User: The binder, a 67-residue minibinder, covers a surface of helices, strands and loops on a transcriptional regulator from Actinomycetes.

Target sequence: MRVALLAQAAAREHSSGVVESIEAELTRDAATLLAVAADPVRLTLLNRLAASGTRCVCDLQLDPPIPANLLSYHLRMLREAGLVTTARRGRWVDYTLAEDALERLHAALPVAAATRAECGSCR

Starting binder: MRSRKELYEELKRLWNELMEKSSDYNEENSGLYANIKLYIEFVKDGEDITNEEMEEQIEFMRELLAQ

Modelled complex:
């Protein structure tokens, strides 16, 4: 079922260059995610959430404090990238590290491959 | 009987007034103000916030401005 319908729809074009295009897309997505995390303010926020779980915005302010619009901007970028989740508690907004945030960040980094075999890397 | 759109516009207006009064950085309240901004983003994004809750937020912001 899966093979017949997919072959009918698009498989003819994919065999000619899809691998290279998919690799470029995955690299862009990984670079985008890493760029969101790479900012010193955003990395600080991520570290605090990883260490302590859910926090109100008031408890996420840096020391020394940054302007409110800047703090809210950084938190929105983290939320739009899916690295944090939010929950409303009345007028308060609480932030939590997304369950898969660290997995996604680690998956965006290069992976060492040289240790799989004793002479796998001799070429 | 203000509509959700009118309440959202009032929230934005009050936010701009708060930022004008604190145009110099106000570290004592910066976390509170960041929370208010994010609350307004929730309203913009269509989160399940009732008109009554928005009215309460508006009153809270007016009290802050009166200080």
């Amino acid at each position: 079922m899966r093979v017949a319908l997919l072959a009918q729809a698009a498989a003819r074009e994919h065999s000619s260059g899809v691998v290279e295009s998919i690799e470029a897309e995955l690299t862009r997505d990984a670079a985008t995610l890493l760029a969101v995390a790479a900012d010193p303010v955003r990395l600080t926020l991520l570290n605090r959430l990883a260490a302590s779980g859910t926090r109100c915005v008031c408890d996420l302010q840096l020391d020394p404090p940054i302007p409110a619009n800047l703090l809210s901007y950084h938190l929105r970028m983290l939320r739009e990238a899916g690295l944090v989740t939010t929950a409303r508690r009345g007028r308060w907004v609480d932030y939590t590290l997304a369950e898969d945030a660290l997995e996604r960040l680690h998956a965006a980094l290069p992976v060492a491959a040289a240790t799989r075999a004793e002479c796998g890397s001799c070429r | 009987m203000r509509s959700r759109k009118e309440l959202y516009e009032e929230l934005k207006r009050l936010w701009n007034e708060l930022m004008e009064k604190s145009s110099d950085y106000n570290e004592e309240n910066s976390g509170l103000y960041a929370n208010i901004k994010l609350y307004i983003e929730f309203v913009k994004d269509g989160e399940d916030i009732t008109n009554e809750e928005m009215e309460e937020q508006i009153e809270f912001m007016r009290e802050l401005l009166a200080q």

How do they meet?

Expert: Mainly through the binder's second helix, which runs from target Ala68 and Ser72 across Val57 and Val93 toward Arg76, Arg79 and Arg88. Every structure and binding outcome here is computed, not measured.

User: In the first helix, binder Trp15 rests against target Asn69, which Met19 only grazes. Would W15F with M19Q change predicted binding?

Expert: Essentially no, so the starting binder stays. Both new residues merely brush Asn69, suggesting that Trp15's contact contributes little.

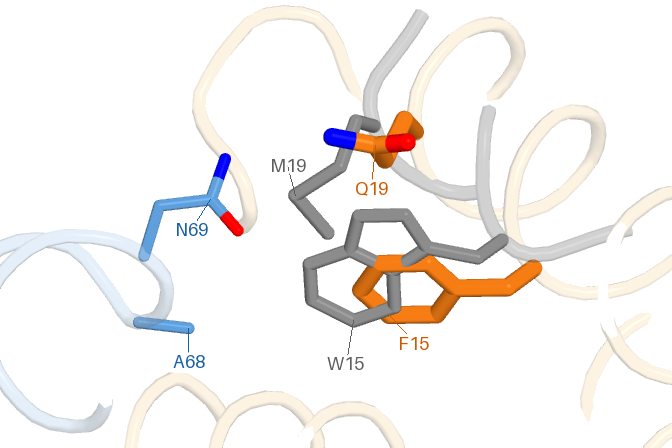
W15F and M19Q beside target Ala68 and Asn69, with old side chains gray, new ones orange and target residues blue. Dashes in these pictures mark polar contacts in a single prediction; only those that persist from model to model count as bonds in the text.

User: Binder Phe60, in the third helix, leans on target Arg91. Is F60H predicted to be beneficial, detrimental or neutral?

Expert: Neutral, so it is not kept. Histidine keeps the contact, probably because either flat ring can lie against arginine.

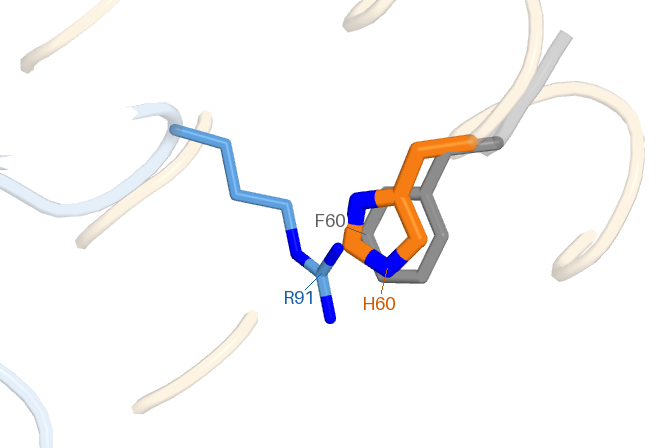
F60H beside target Arg91.

User: Binder Tyr33 skims target Ala68, and Phe42 covers target Thr86, Arg88 and Val93. What's the predicted outcome of Y33Q with F42E?

Expert: A reduction, with no reliable placement of the binder. A charge against nonpolar Val93 may be costly, though neither edit is isolated.

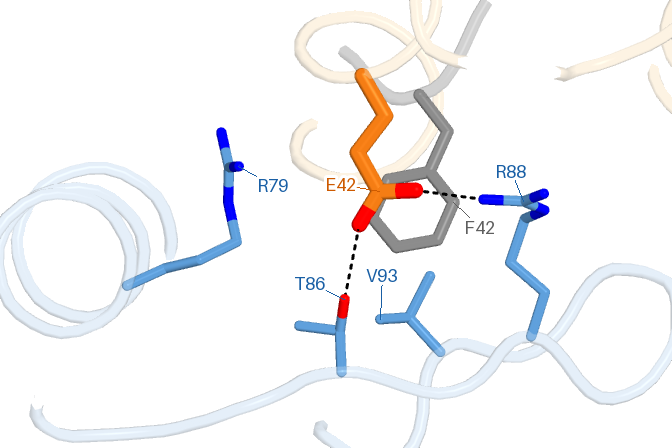
F42E with target Arg79, Thr86, Arg88 and Val93.

User: Binder Tyr25 touches target Pro67. Would Y25W alter modelled binding?

Expert: Not appreciably, and it is set aside. Tryptophan meets target Pro65 instead, apparently trading one ring-to-proline contact for another.

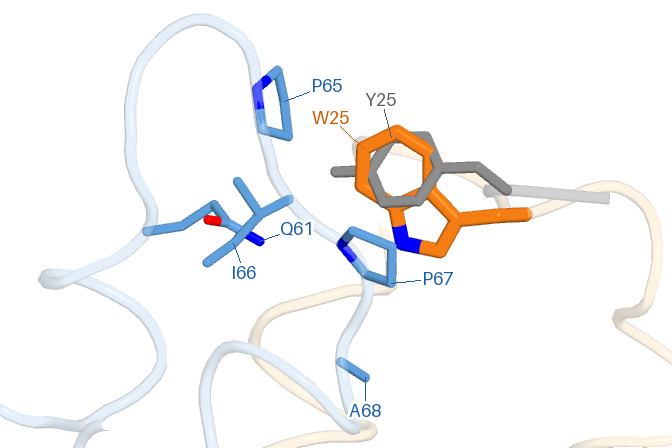
Y25W near target Pro65 and Pro67.

User: Binder Lys37, midway along the second helix, contacts target Ser72. Which label does the prediction give K37Y?

Expert: Beneficial, by a large margin, making this the best design so far. Tyrosine spans target Ala68, Asn69 and Ser72. Its broad, rigid ring probably covers these small helical residues better than flexible lysine does.

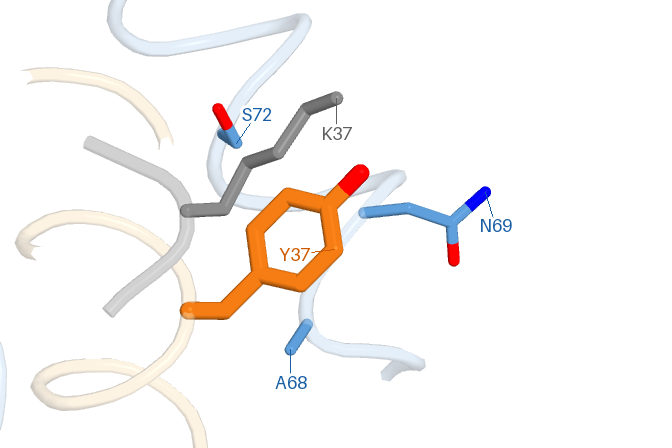
K37Y with target Ala68, Asn69 and Ser72.

User: With Tyr37 carried forward, binder Leu38 sits among target Val57, Ser72 and Val93. What's expected of L38Y?

Expert: A large drop in predicted binding, with no dependable pose. This hollow is probably too tight for tyrosine.

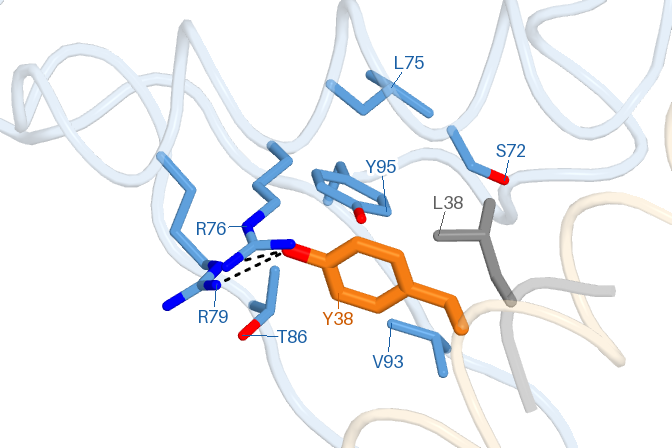
L38Y near target Ser72, Leu75, Val93 and Tyr95.

User: Binder Glu27 touches target Pro65, near the like-charged Asp63. Binder Asn35 meets target Val57, Cys58 and Trp92 and hydrogen-bonds to the backbone of Arg91 and Val93. Would E27P with N35K change predicted binding?

Expert: Yes, it is far weaker, and the binder's position becomes uncertain. Lysine cannot copy an amide's paired donor and acceptor, though proline could also disturb the helix.

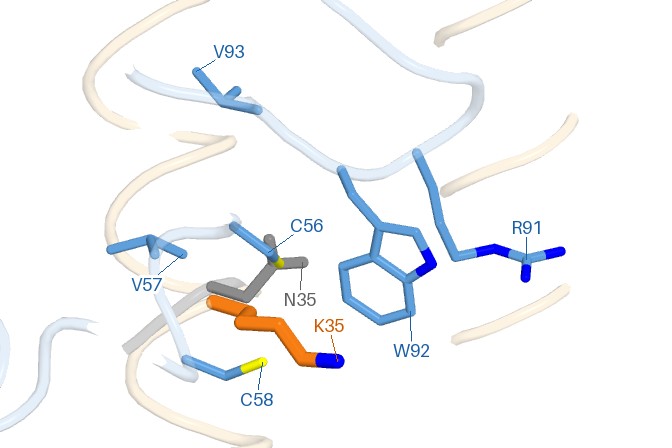
N35K with target Val57, Arg91, Trp92 and Val93.

User: Binder Tyr37 covers target Ala68, Asn69 and Ser72, while Tyr39 lies against target Arg88 and Arg91. How is Y37G with Y39A labelled?

Expert: Strongly detrimental in the prediction, which settles on no trustworthy complex. Removing both rings likely costs too much contact surface, and glycine may loosen the helix.

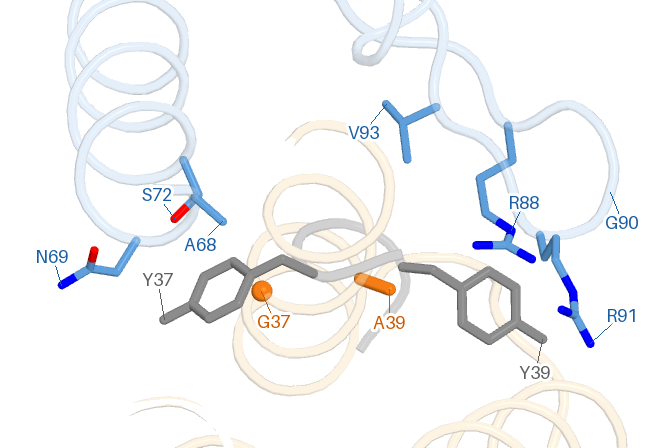
Y37G and Y39A with target Ala68, Asn69, Ser72, Arg88 and Arg91.

User: Binder Phe60 still leans on target Arg91. What's the computed outcome of F60Y?

Expert: No meaningful shift, so phenylalanine stays. The ring still meets Arg91, and the hydroxyl seems to add nothing.

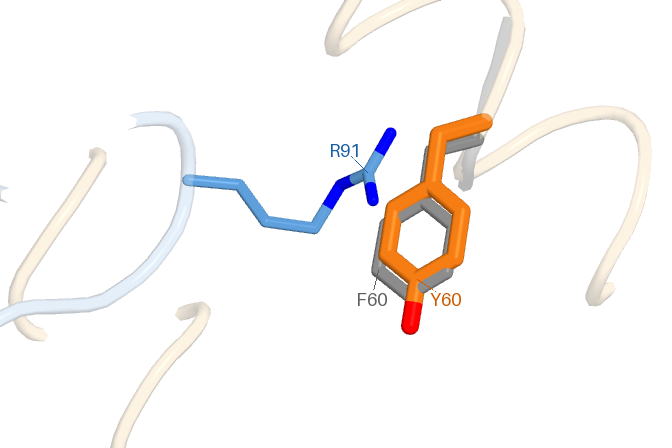
F60Y beside target Arg91.

User: Binder Ser30 touches target Gln61 and Pro65, Tyr37 covers the Ala68 patch, and Phe60 meets Arg91. Would S30F, Y37Q and F60Y together change predicted binding?

Expert: Yes, it falls sharply, without a credible pose. F60Y alone is neutral, so crowding at position 30 or the missing ring at 37 is the likelier cause.

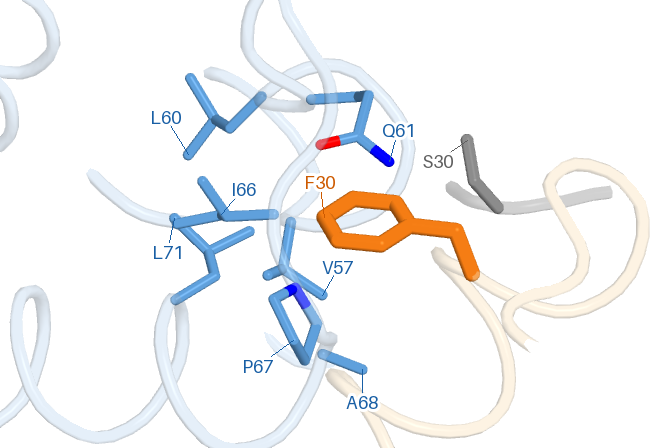
S30F near target Val57, Gln61, Ile66 and Ala68.

User: Binder Asn35 bonds to the target backbone, Glu53 forms a salt bridge with target Arg88, and Phe60 meets Arg91. Are N35W, E53Q and F60Y predicted to help, hurt or do neither?

Expert: They hurt greatly, leaving the placement unresolved. Tryptophan probably cannot fit asparagine's site or reproduce its hydrogen bonds, and glutamine gives up the charge pairing. Either could be responsible.

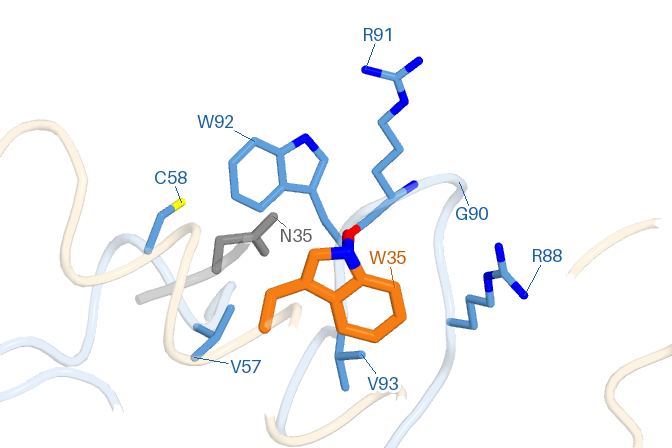
N35W with target Val57, Arg91, Trp92 and Val93.

User: Binder Tyr25 touches target Pro67, Glu27 touches Pro65, and Leu38 occupies the hollow by Val57, Ser72 and Val93. What comes of Y25W, E27L and L38A?

Expert: A large predicted reduction. Binder Trp25 has no lasting contact, Leu27 reaches target Pro65, Ile66 and Pro67, and binder Ala38 retains only target Val93. An underfilled hollow is a plausible cause, though not an isolated one.

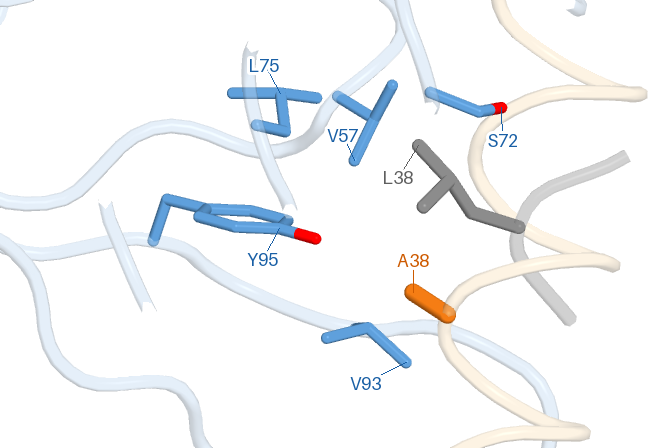
L38A with target Val57, Ser72 and Val93.

User: Binder Glu27 meets target Pro65, Glu41 grazes Ser72, and Phe42 covers Thr86 and Val93. Would E27D, E41K and F42P affect modelled binding?

Expert: Yes, it becomes much weaker. None of the new residues holds a contact. Proline may distort the binding helix, and lysine brings positive charge toward an arginine-rich surface.

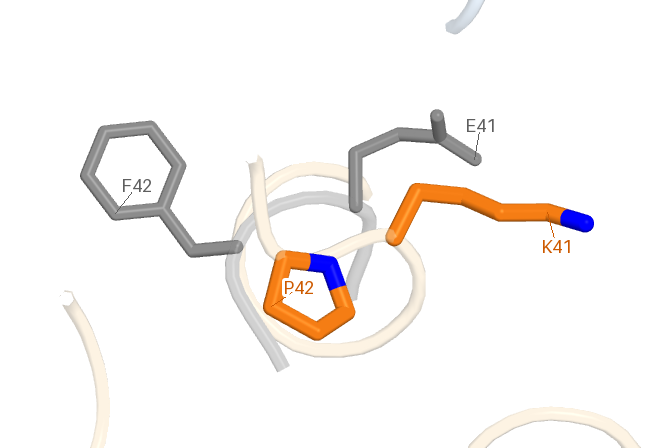
F42P and E41K, with the old binder laid onto the new pose.

User: Binder Asn26 has no consistent target contact, and Leu32 rests on target Trp92. Which predicted label fits N26L with L32I?

Expert: Beneficial, and both edits enter the best design so far. Neither new residue touches the target steadily, so their own contacts don't explain it. Binder Ala34, Tyr39 and Gln57 gain contacts with target Ala68, Val93 and Arg91 respectively, perhaps through a small repositioning.

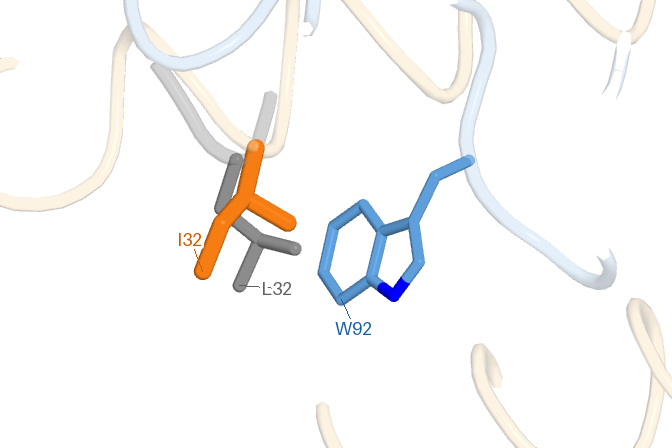
L32I beside target Trp92.

User: In that design, binder Tyr37 still spans target Ala68, Asn69 and Ser72. What's the predicted outcome of Y37K?

Expert: A large reduction, so tyrosine stays. Lysine reaches only Ser72, reinforcing the inference that the ring's wider coverage matters.

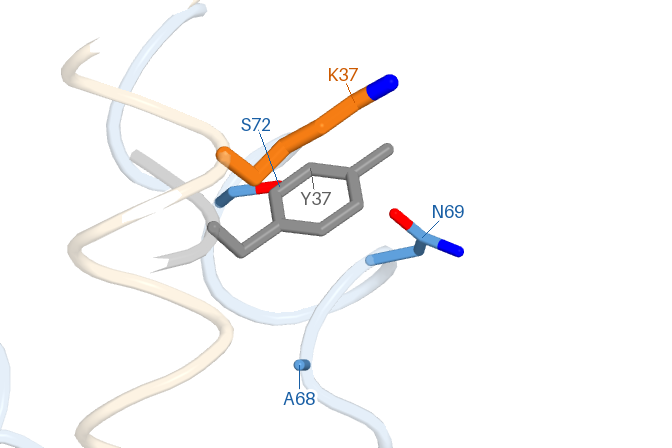
Y37K with target Ala68, Asn69 and Ser72.

User: Binder Ser30 touches target Gln61 and Pro65, Glu56 has no stable partner, and Phe60 meets target Arg91 and Trp92. Would S30G, E56D and F60H change predicted binding?

Expert: Hardly, so they are not adopted. Binder Gly30 only skims its neighbours, Asp56 forms a salt bridge with target Arg91, and His60 keeps the ring's contacts. Gains and losses may cancel, or each may be small.

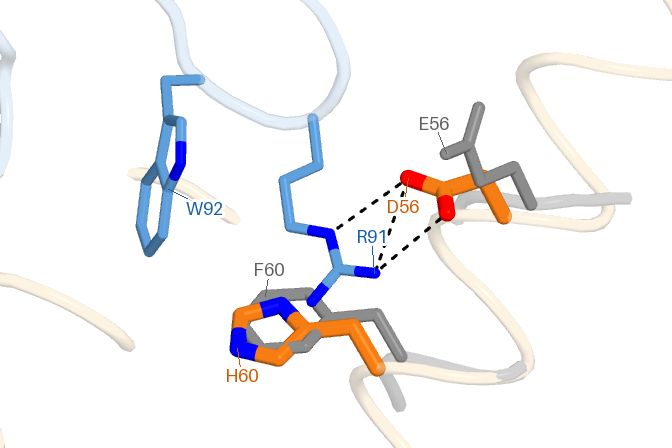
F60H and E56D with target Arg91 and Trp92.

User: Binder Gly31 lightly touches target Val57, Cys58 and Gln61. Is G31Y expected to be beneficial, detrimental or neutral?

Expert: Severely detrimental, with no convincing predicted pose. Glycine probably lets the helix approach closely, leaving no room for a ring.

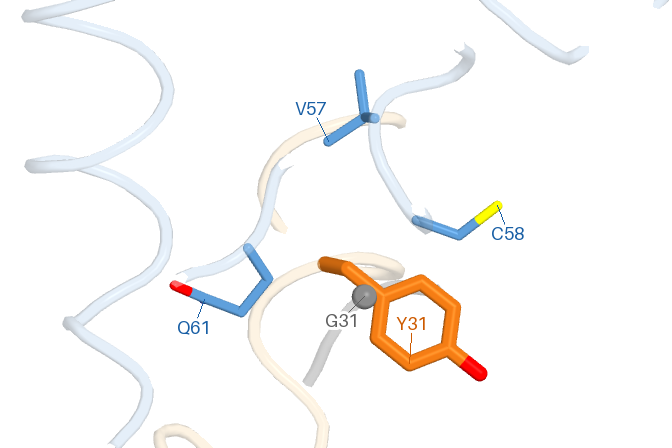
G31Y with target Val57, Cys58 and Gln61.

User: Binder Glu27 contacts target Pro65, and Phe42 covers Thr86 and Val93. What's the modelled result of E27P with F42Y?

Expert: A reduction. Binder Pro27 loses touch with the target, and Tyr42 lies against target Arg88 instead. The hydroxyl may displace the ring from Val93, but proline could share the blame.

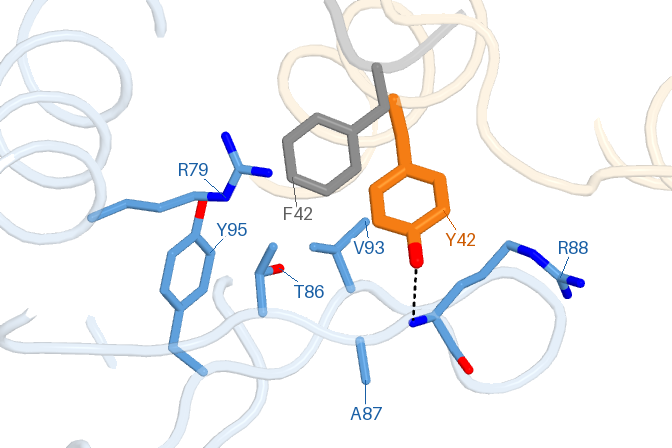
F42Y with target Thr86, Arg88 and Val93.

User: Binder Tyr33 skims target Ala68, Leu38 contacts Val57 and Ser72, and Phe60 meets Arg91 and Trp92. Would Y33I, L38V and F60H change predicted binding?

Expert: Yes, it is stronger, and all three are kept. Binder Ile33 and His60 roughly preserve the old contacts, while Val38 adds target Val93 and Tyr95. Compact, branched valine may fit the hollow better, though the edits share the credit.

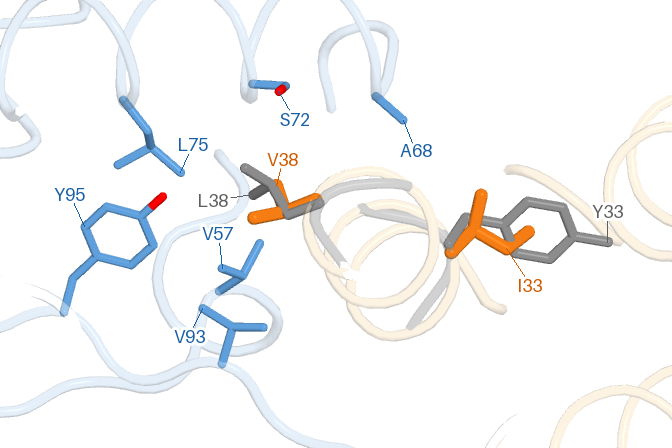
L38V and Y33I with target Val57, Ala68, Ser72, Val93 and Tyr95.

User: Which design is best overall?

Expert: That last one, carrying N26L, L32I, Y33I, K37Y, L38V and F60H. Its interface is confidently modelled, and its predicted binding is far better than the starting binder's.

Final sequence: MRSRKELYEELKRLWNELMEKSSDYLEENSGIIANIYVYIEFVKDGEDITNEEMEEQIEHMRELLAQ

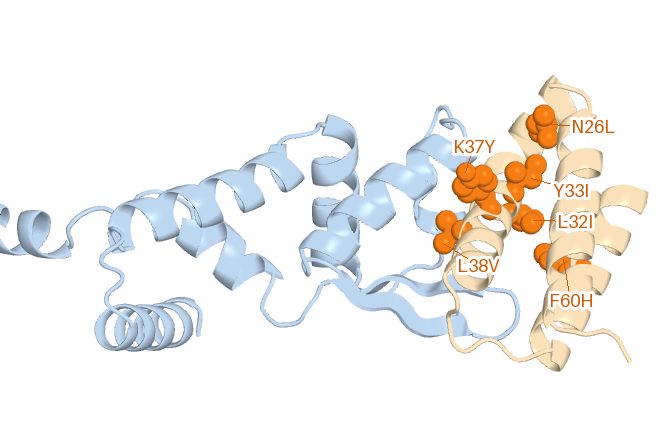
The final complex, with the target pale blue, the binder pale orange and side chains that differ from the start as orange spheres.

User: What does this target want from a binder?

Expert: The predictions favor an unbroken second helix, most clearly with tyrosine at binder position 37 over target Ala68, Asn69 and Ser72. They favor valine or leucine at 38 against target Val57 and Val93, and glycine at 31 where the helix comes close. With less direct evidence, they support Asn35 bonding to the target backbone, Tyr39 against target Arg91, and Phe42 over target Thr86 and Val93.

The final model also pairs acidic binder residues with target arginines: Glu41 and Asp45 with Arg76, Glu47 with Arg79, and Glu53 with Arg88. Binder position 60 accepts phenylalanine, tyrosine or histidine.

The predictions argue against tyrosine at 31 or 38 and lysine at 37. Combined edits also caution against bulk at 30, replacing Asn35, alanine at 38, positive charge at 41, and proline in the binding helix.